The surface our binder covers is made mostly of β-strands, bordered by short stretches of helix and loop, with hydrophobic and charged side chains lying close together. It belongs to a GAE domain-containing protein from Actinomycetota, and the sequence may represent just one domain.

Here is the target: MLAITEDAAAAIESIVSSSGLPAGAGLRITQELNMEAEGKARTDLRLSLVESAEAGDQVLEGTQIFLEPEAAEFLDNKLLDADVEGEEVRFSLDVQAESL

And here is the starting minibinder, 82 residues long: SLTYRHEIFDNDEKSRMEVQVFYEDGKPILYLLQMAFYEEDENGNEKAPIYIKLGRPKNEEELEKAIEEFRKKYEEEKRKRQ

The predicted pose of the binder on its target:
Amino acid sequence: MLAITEDAAAAIESIVSSSGLPAGAGLRITQELNMEAEGKARTDLRLSLVESAEAGDQVLEGTQIFLEPEAAEFLDNKLLDADVEGEEVRFSLDVQAESL
Amino acid sequence: SLTYRHEIFDNDEKSRMEVQVFYEDGKPILYLLQMAFYEEDENGNEKAPIYIKLGRPKNEEELEKAIEEFRKKYEEEKRKRQ
Repeated sequence: MLAITEDAAAAIESIVSSSGLPAGAGLRITQELNMEAEGKARTDLRLSLVESAEAGDQVLEGTQIFLEPEAAEFLDNKLLDADVEGEEVRFSLDVQAESL
Repeated sequence: SLTYRHEIFDNDEKSRMEVQVFYEDGKPILYLLQMAFYEEDENGNEKAPIYIKLGRPKNEEELEKAIEEFRKKYEEEKRKRQ
């Protein structure tokens, strides 16, 4: 399951609460596989503000983060962090320490 | 009523830039700008830094200025990674 830091959770809450979108809005993470010329696949993640989760999305408990099913699978061993620089937010992903 | 605009300004092998804008009654009320880069750490683990800027423009002019400023930062960040 995707893990998130306190800084990332706070940043997302701030983004969504300041959006003016209706209750139920959140930040949806989607995945796109890009096929490069050599036949390699690259995982691209996209973040979108949405008015509600889509059917089948994983909703991270206690957050307004919605994961597209494929994204949830990719993110299962990841940690989402955020760095706030003034009024801008930079998100980053790291691999979690492996557990059972 | 809310309407939504989503544009992908660039999408290549190492990077992309996207713009999302929400409108209420035809006026822009919120933008989310993002740029993302494909990177790997020294162990080959995928690192995908994503930079987001959120703002509440007063009008179309402020929106376009914010997009252009962000695009310039995106091009600068792309150059650093080449």

Every structure and outcome comes from prediction, and none has been measured in an experiment. Each step mutates the binder and compares the result with the baseline, the best design so far.

## Step 1: K14R

We begin in a binder loop, with K14R. The starting design cannot be placed reliably on the target, so the lysine has no known partner. The ranking hardly moves. Arginine keeps the positive charge, the placement stays uncertain, and we keep K14.

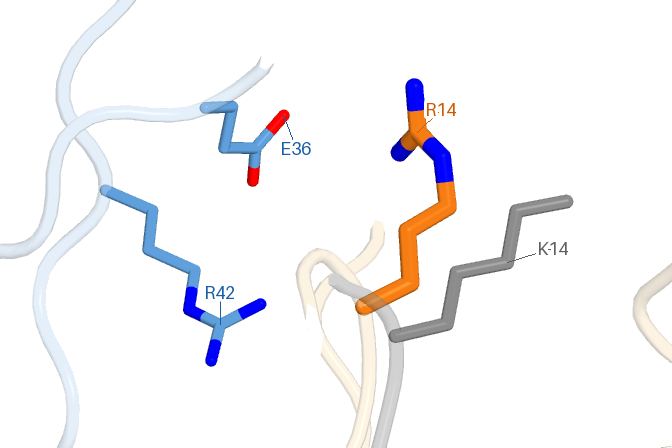
K14R near target E36 and R42, with the old side chain gray, the new one orange and target residues blue. Each close-up shows one of several predicted models, with close polar atoms joined by dashes; the text follows the consensus of the predictions, so the two can differ.

## Step 2: Q34Y

Q34Y puts an aromatic ring on the binder's third strand, where the glutamine has no contacts we can trust. The calculation disfavors it. With neither design settled on the target, contacts cannot tell us why.

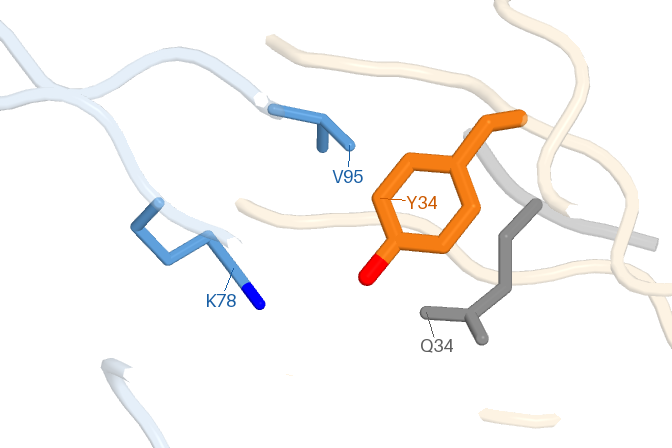
Q34Y near target K78 and V95, with the old binder laid onto the new pose.

## Step 3: L54A

On the fourth strand, L54A trims a leucine whose partners are equally uncertain. It ranks about level. The binder still has no dependable position, so we learn little and leave L54 alone.

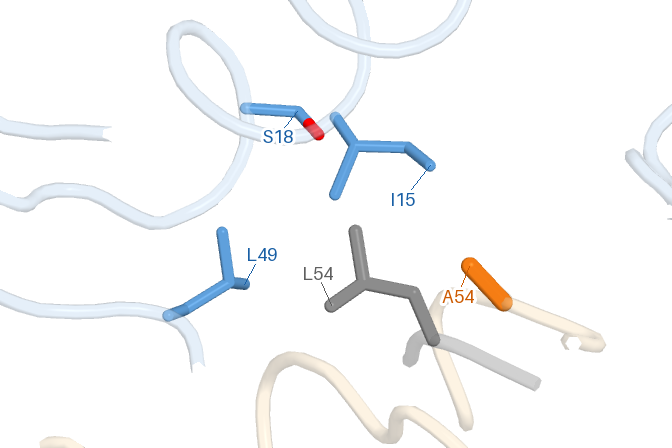
L54A near target I15, S18 and L49.

## Step 4: E18Q

E18Q removes a negative charge from the second strand, again with no established contacts to lose. This design ranks better and becomes the baseline. We now have a credible pose, with Q18 brushing target R46, L47 and S48. Perhaps a neutral amide is easier to bury against that strand than a carboxylate, even with an arginine nearby.

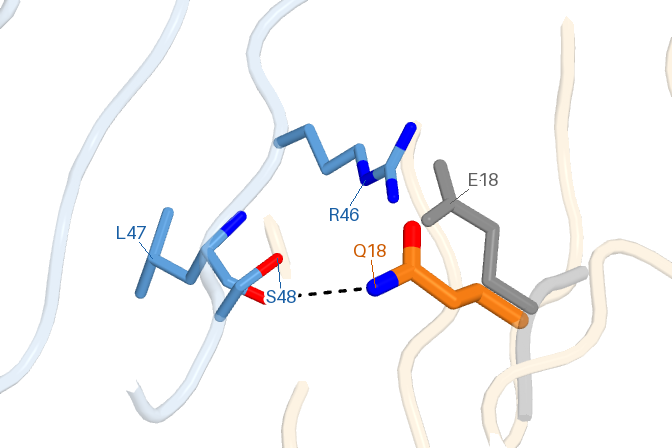
E18Q beside target R46, L47 and S48.

## Step 5: Q18E+F70Y

Q18E+F70Y restores the glutamate at that light contact and adds a hydroxyl to helix residue F70, which has no consistent target partner. The pair ranks far worse, and the pose becomes unreliable. Step 4 points to the returning charge, though F70Y may contribute.

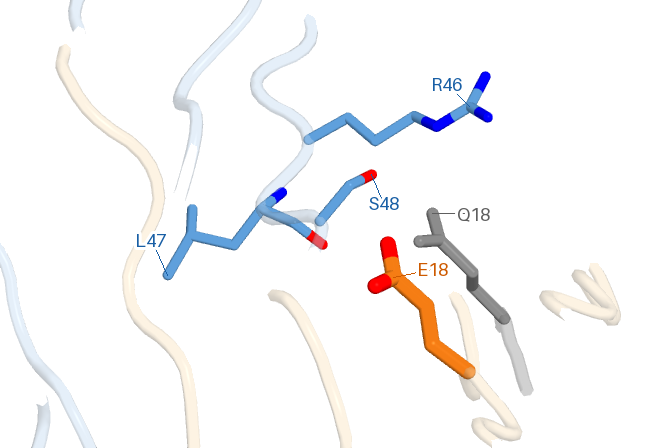
Q18E near target R46, L47 and S48, with the variant laid onto the earlier pose.

## Step 6: N11E

N11, on the first strand, grazes target R42, and N11E gives it a negative charge. The mutation is disfavored. No trustworthy pose remains, so the reason is unclear, but an opposite charge near an arginine is no guarantee of a gain.

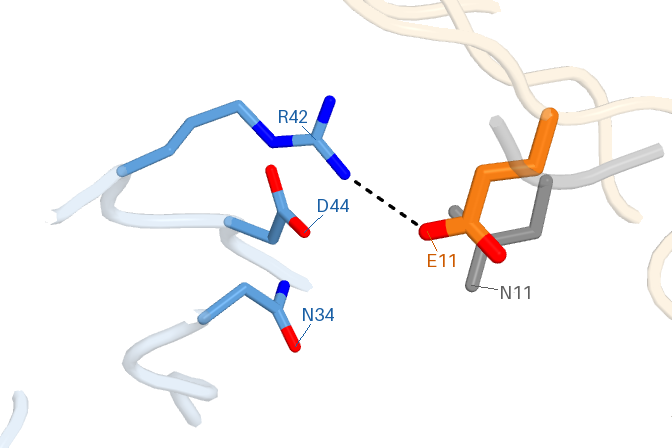
N11E near target N34, R42 and D44.

## Step 7: F22V+E40I

In F22V+E40I, the second-strand phenylalanine rests against target L21 and L49, while the third-strand glutamate just reaches target K40. The variant ranks worse and loses its defined placement. Valine may be too small to cover the leucines, although we cannot separate the two mutations.

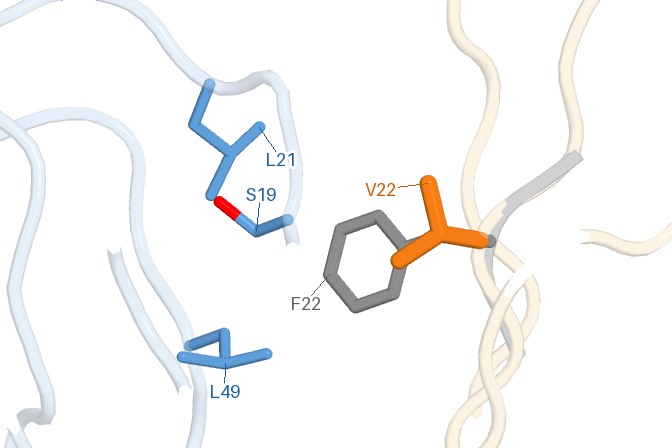
F22V near target S19, L21 and L49, with the variant laid onto the earlier pose.

## Step 8: K14N+A48I

Next comes K14N+A48I. K14 skims target R42, and A48, on the fourth strand, makes no lasting contact. The calculation favors the pair, and both carry forward.

N14 still only skims R42, but I48 packs against target F74 and forms a backbone hydrogen bond with target L93. Elsewhere, binder N11 hydrogen-bonds to target R42 and binder K73 forms a salt bridge with target E88, while binder R16 and E46 lose contacts. Isoleucine, hydrophobic and well suited to strands, is the likelier contributor, though it is not tested alone.

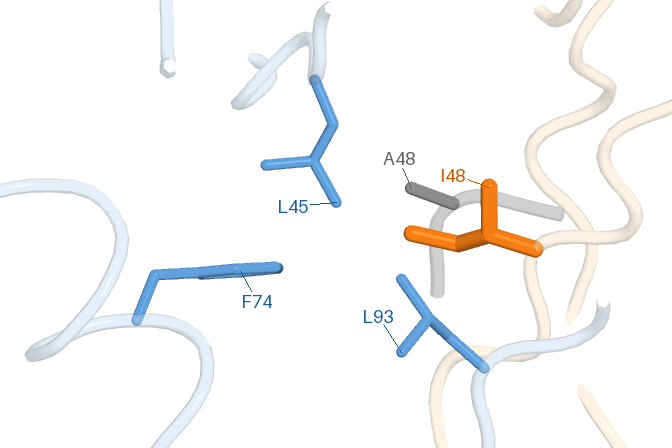
A48I among target L45, F74 and L93.

## Step 9: L32R+K47V

L32R+K47V changes a third-strand leucine lying against target L49 and a fourth-strand lysine lightly touching target L93 and D94. The design is strongly disfavored, and its pose is no longer credible. Forcing a charge against a leucine is a plausible cause, but losing the lysine near D94 could also matter.

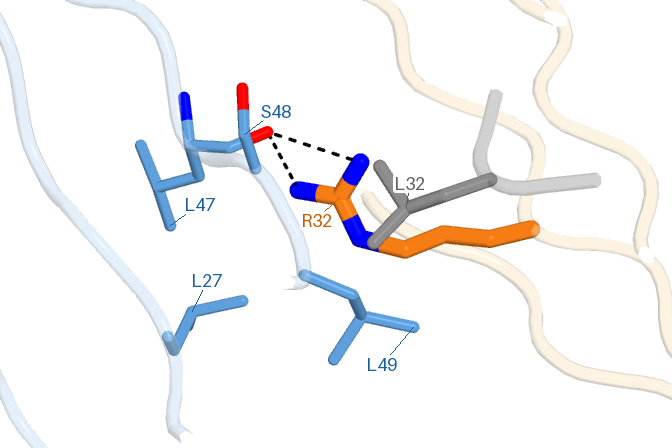
L32R near target L27, L47, S48 and L49.

## Step 10: H6I+Y51F

Before H6I+Y51F, the first-strand histidine leans on target R46 and the fourth-strand tyrosine on target R90. The combination ranks better, giving us a new baseline.

I6 only brushes target S48, and F51 stays against R90. Binder R16 regains a hydrogen bond to the target L45 backbone but leaves target D44. Binder I48 now packs on L45, and binder K53 forms a salt bridge with target E87. The benefit may come from this resettling of the sheet.

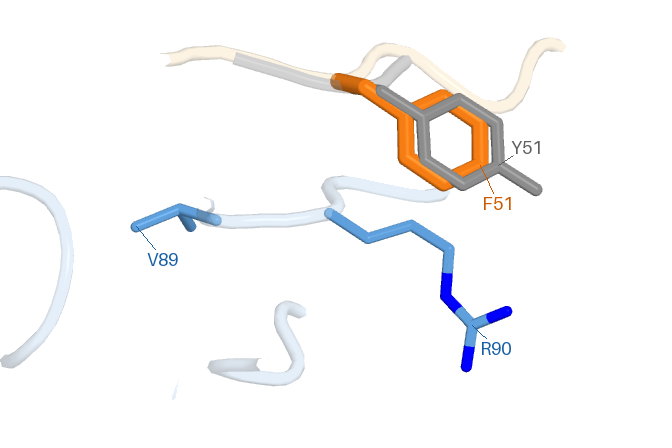
Y51F beside target V89 and R90.

## Step 11: Q18M+F51Y

Q18 now hydrogen-bonds to the target L47 backbone, and F51 lies on target R90. With Q18M+F51Y, the ranking is essentially unchanged, so the baseline stands. M18 packs against target R46, and Y51 keeps R90. This suggests that position 18 needs neutrality more than that hydrogen bond, and that the hydroxyl at 51 matters little.

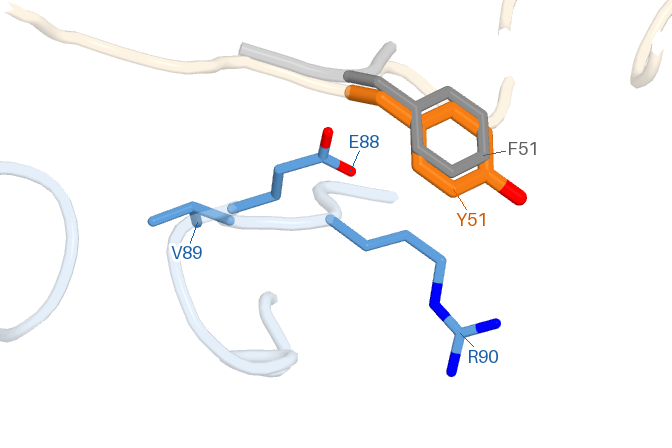
F51Y beside target E88, V89 and R90.

## Step 12: K47R+P49T

K47R+P49T alters two lightly engaged fourth-strand residues, K47 by target L93 and D94, and P49 by target F91 and S92. The calculation strongly favors it, and we keep both.

R47 forms a salt bridge with D94, T49 packs against target R90, and binder I50 reaches target L47, although binder D41 comes close to the like-charged D94. Proline lacks a backbone NH and fits poorly in strands, so threonine may let this edge pair more regularly with the target.

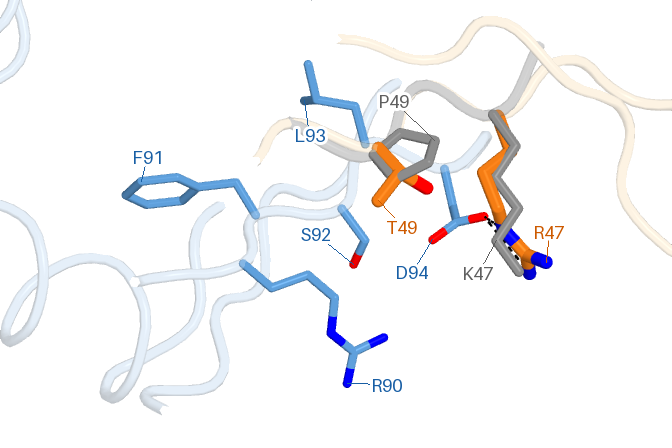
K47R+P49T along target residues R90 to D94.

## Step 13: I8V+E13D

I8V+E13D shortens a first-strand residue grazing target R46 and a loop residue whose backbone hydrogen-bonds to target R42. It ranks neither better nor worse, and we move on without it. Both contacts survive, as expected where side-chain length matters little, though binder R56 loses a hydrogen bond to target S19.

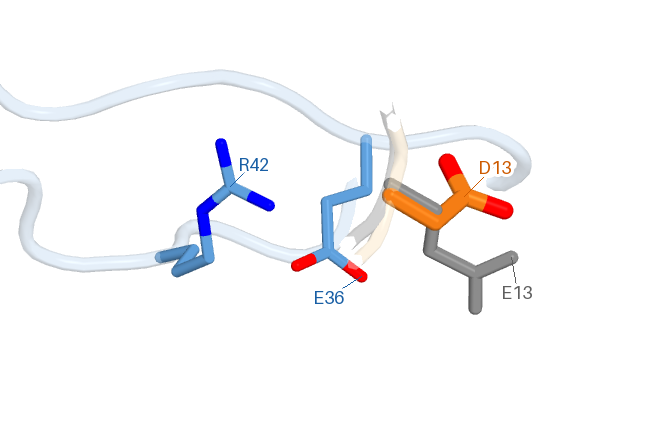
E13D near target E36 and R42.

## Step 14: D12E+R47K

D12E+R47K changes a first-strand residue bonded through its backbone to target R42, along with the arginine paired with target D94. The calculation has no real preference, and the baseline stays. E12 keeps the backbone bond. K47 loses the salt bridge, and binder D41 no longer crowds D94. The bridge therefore looks dispensable, which hints that P49T matters more in step 12.

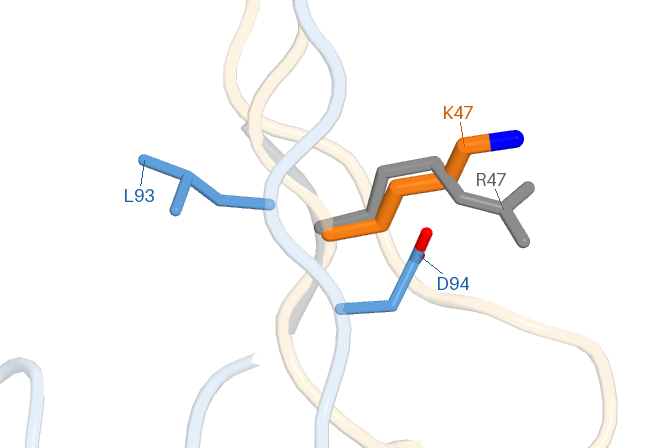
R47K beside target L93 and D94.

## Step 15: L2V+F51W

L2, near the binder's N-terminus, brushes target L21, and F51 covers target R90. L2V+F51W ranks much the same and is not kept. V2 grazes target E51, while W51 holds R90 and binder T49 loses it. Apparently any of the three aromatics tried can lie along that arginine.

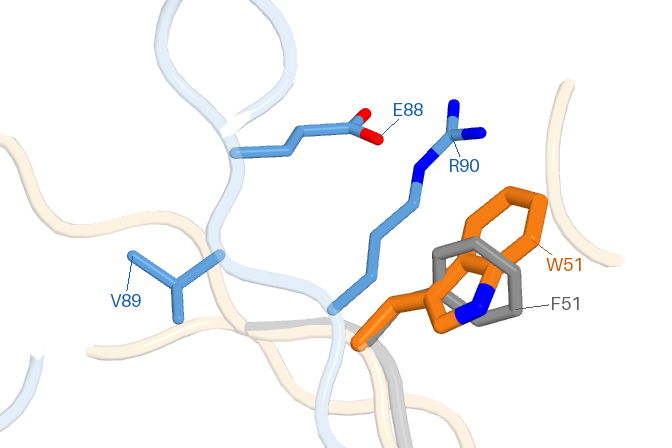
F51W beside target E88, V89 and R90.

## Step 16: Q34D+I52A

Q34D+I52A shortens two side chains that pack on target L47. Q34 also hydrogen-bonds to its backbone, while fourth-strand I52 contacts target F91 and pairs with the target V89 backbone. The result is roughly a tie, leaving the baseline in place.

D34 only grazes L47, but A52 keeps F91 and the backbone pairing. Neighbors may compensate, since binder Q18 bonds to L47 and binder I50 packs against F91.

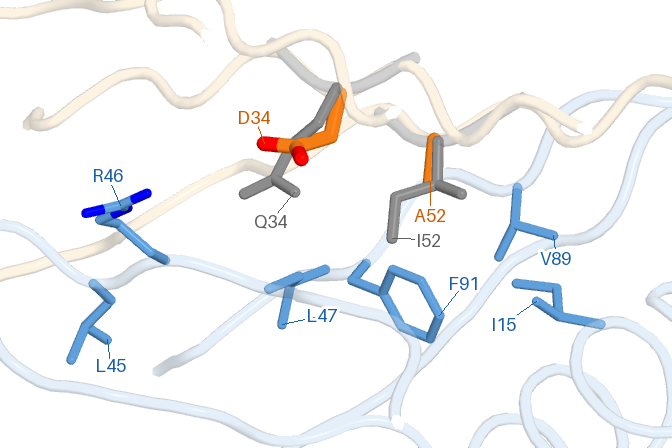
Q34D+I52A near target I15, L45, R46, L47, V89 and F91.

## Step 17: Q34M

Q34M changes that same glutamine, with its packing and hydrogen bond to target L47, on its own. It ranks worse. M34 makes only glancing contact with target L45 and L47, and new contacts from binder I6 and R16 do not make up for it. With tyrosine disfavored earlier and aspartate tolerated in a pair, this site may suit a compact polar group.

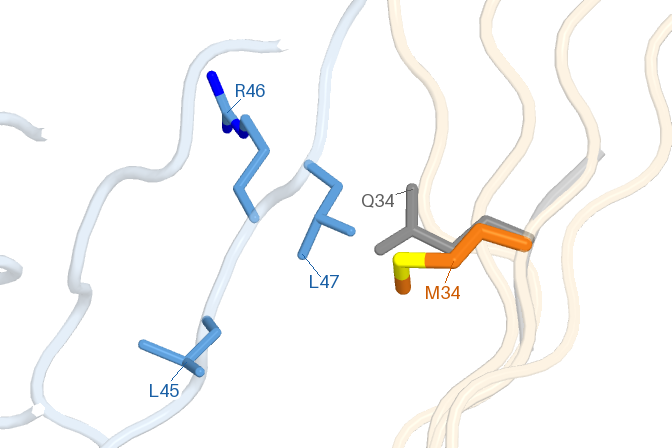
Q34M beside target L45, R46 and L47.

## Step 18: L30M

L30M replaces a third-strand leucine resting on target S19. We see no appreciable change in rank. Methionine reaches target L21 as well, but either hydrophobic side chain seems adequate, and L30 stays.

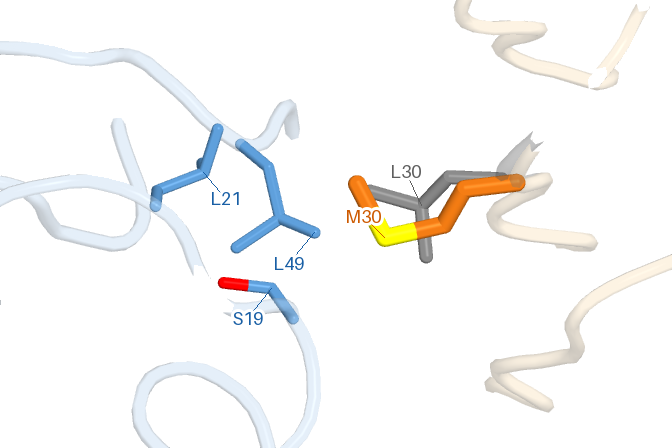
L30M near target S19, L21 and L49.

## Step 19: Y4W

Y4W enlarges a first-strand ring that just touches target L49 and V50. The ranking stays about where it is. Tryptophan finds no stable contact, suggesting that this position is peripheral.

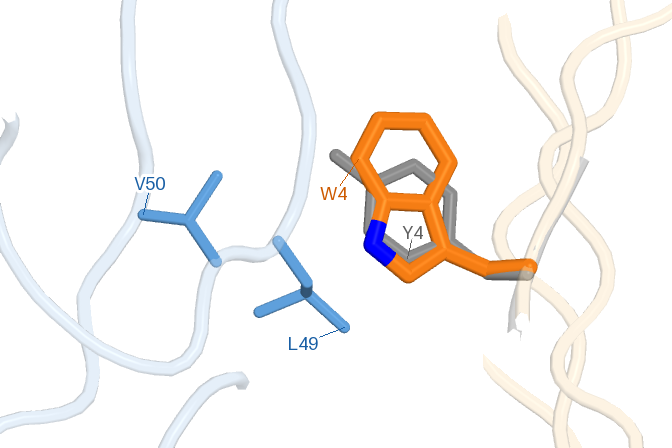
Y4W near target L49 and V50.

## What this target wants

The best design comes from step 12 and carries H6I+K14N+E18Q+K47R+A48I+P49T+Y51F. It ranks far better than the start, with a confidently predicted interface.

Its sequence is: SLTYRIEIFDNDENSRMQVQVFYEDGKPILYLLQMAFYEEDENGNERITIFIKLGRPKNEEELEKAIEEFRKKYEEEKRKRQ

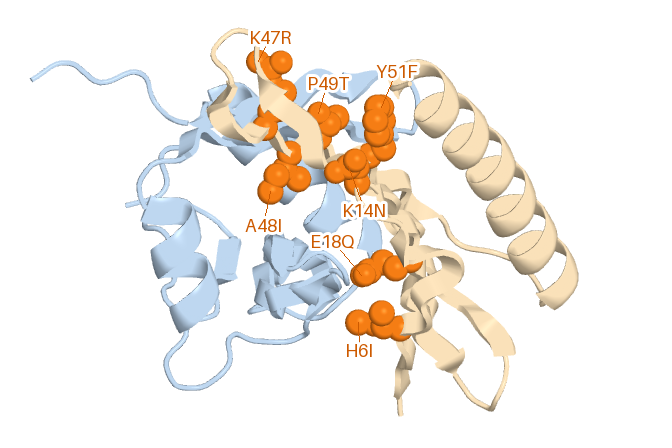
The final complex, with the target pale blue, the binder pale orange and side chains that differ from the start as orange spheres.

The predictions favor a binder strand whose positions 48, 50 and 52 pair backbone to backbone with target L93, F91 and V89. Hydrophobic side chains there cover target L45, F74, L47 and F91, although alanine is tolerated at 52 in a paired mutation. On the strand's other face, threonine at 49 and an aromatic at 51 lie along target R90.

Binder F22 and L32 cover target L49, with L30 and L54 against the nearby target helix. Along the target strand around L47, the predictions favor a neutral residue at binder position 18 and a compact polar one at 34. Binder residues 11 to 13 hydrogen-bond to target R42. Salt bridges from binder E46, R47, K53 and K73 line the rim, though the one from R47 appears optional.

The calculation argues against glutamate at binder positions 11 and 18, and methionine or tyrosine at 34. On the less certain evidence of paired mutations, it also argues against a small residue at 22, arginine at 32 and proline in the pairing strand.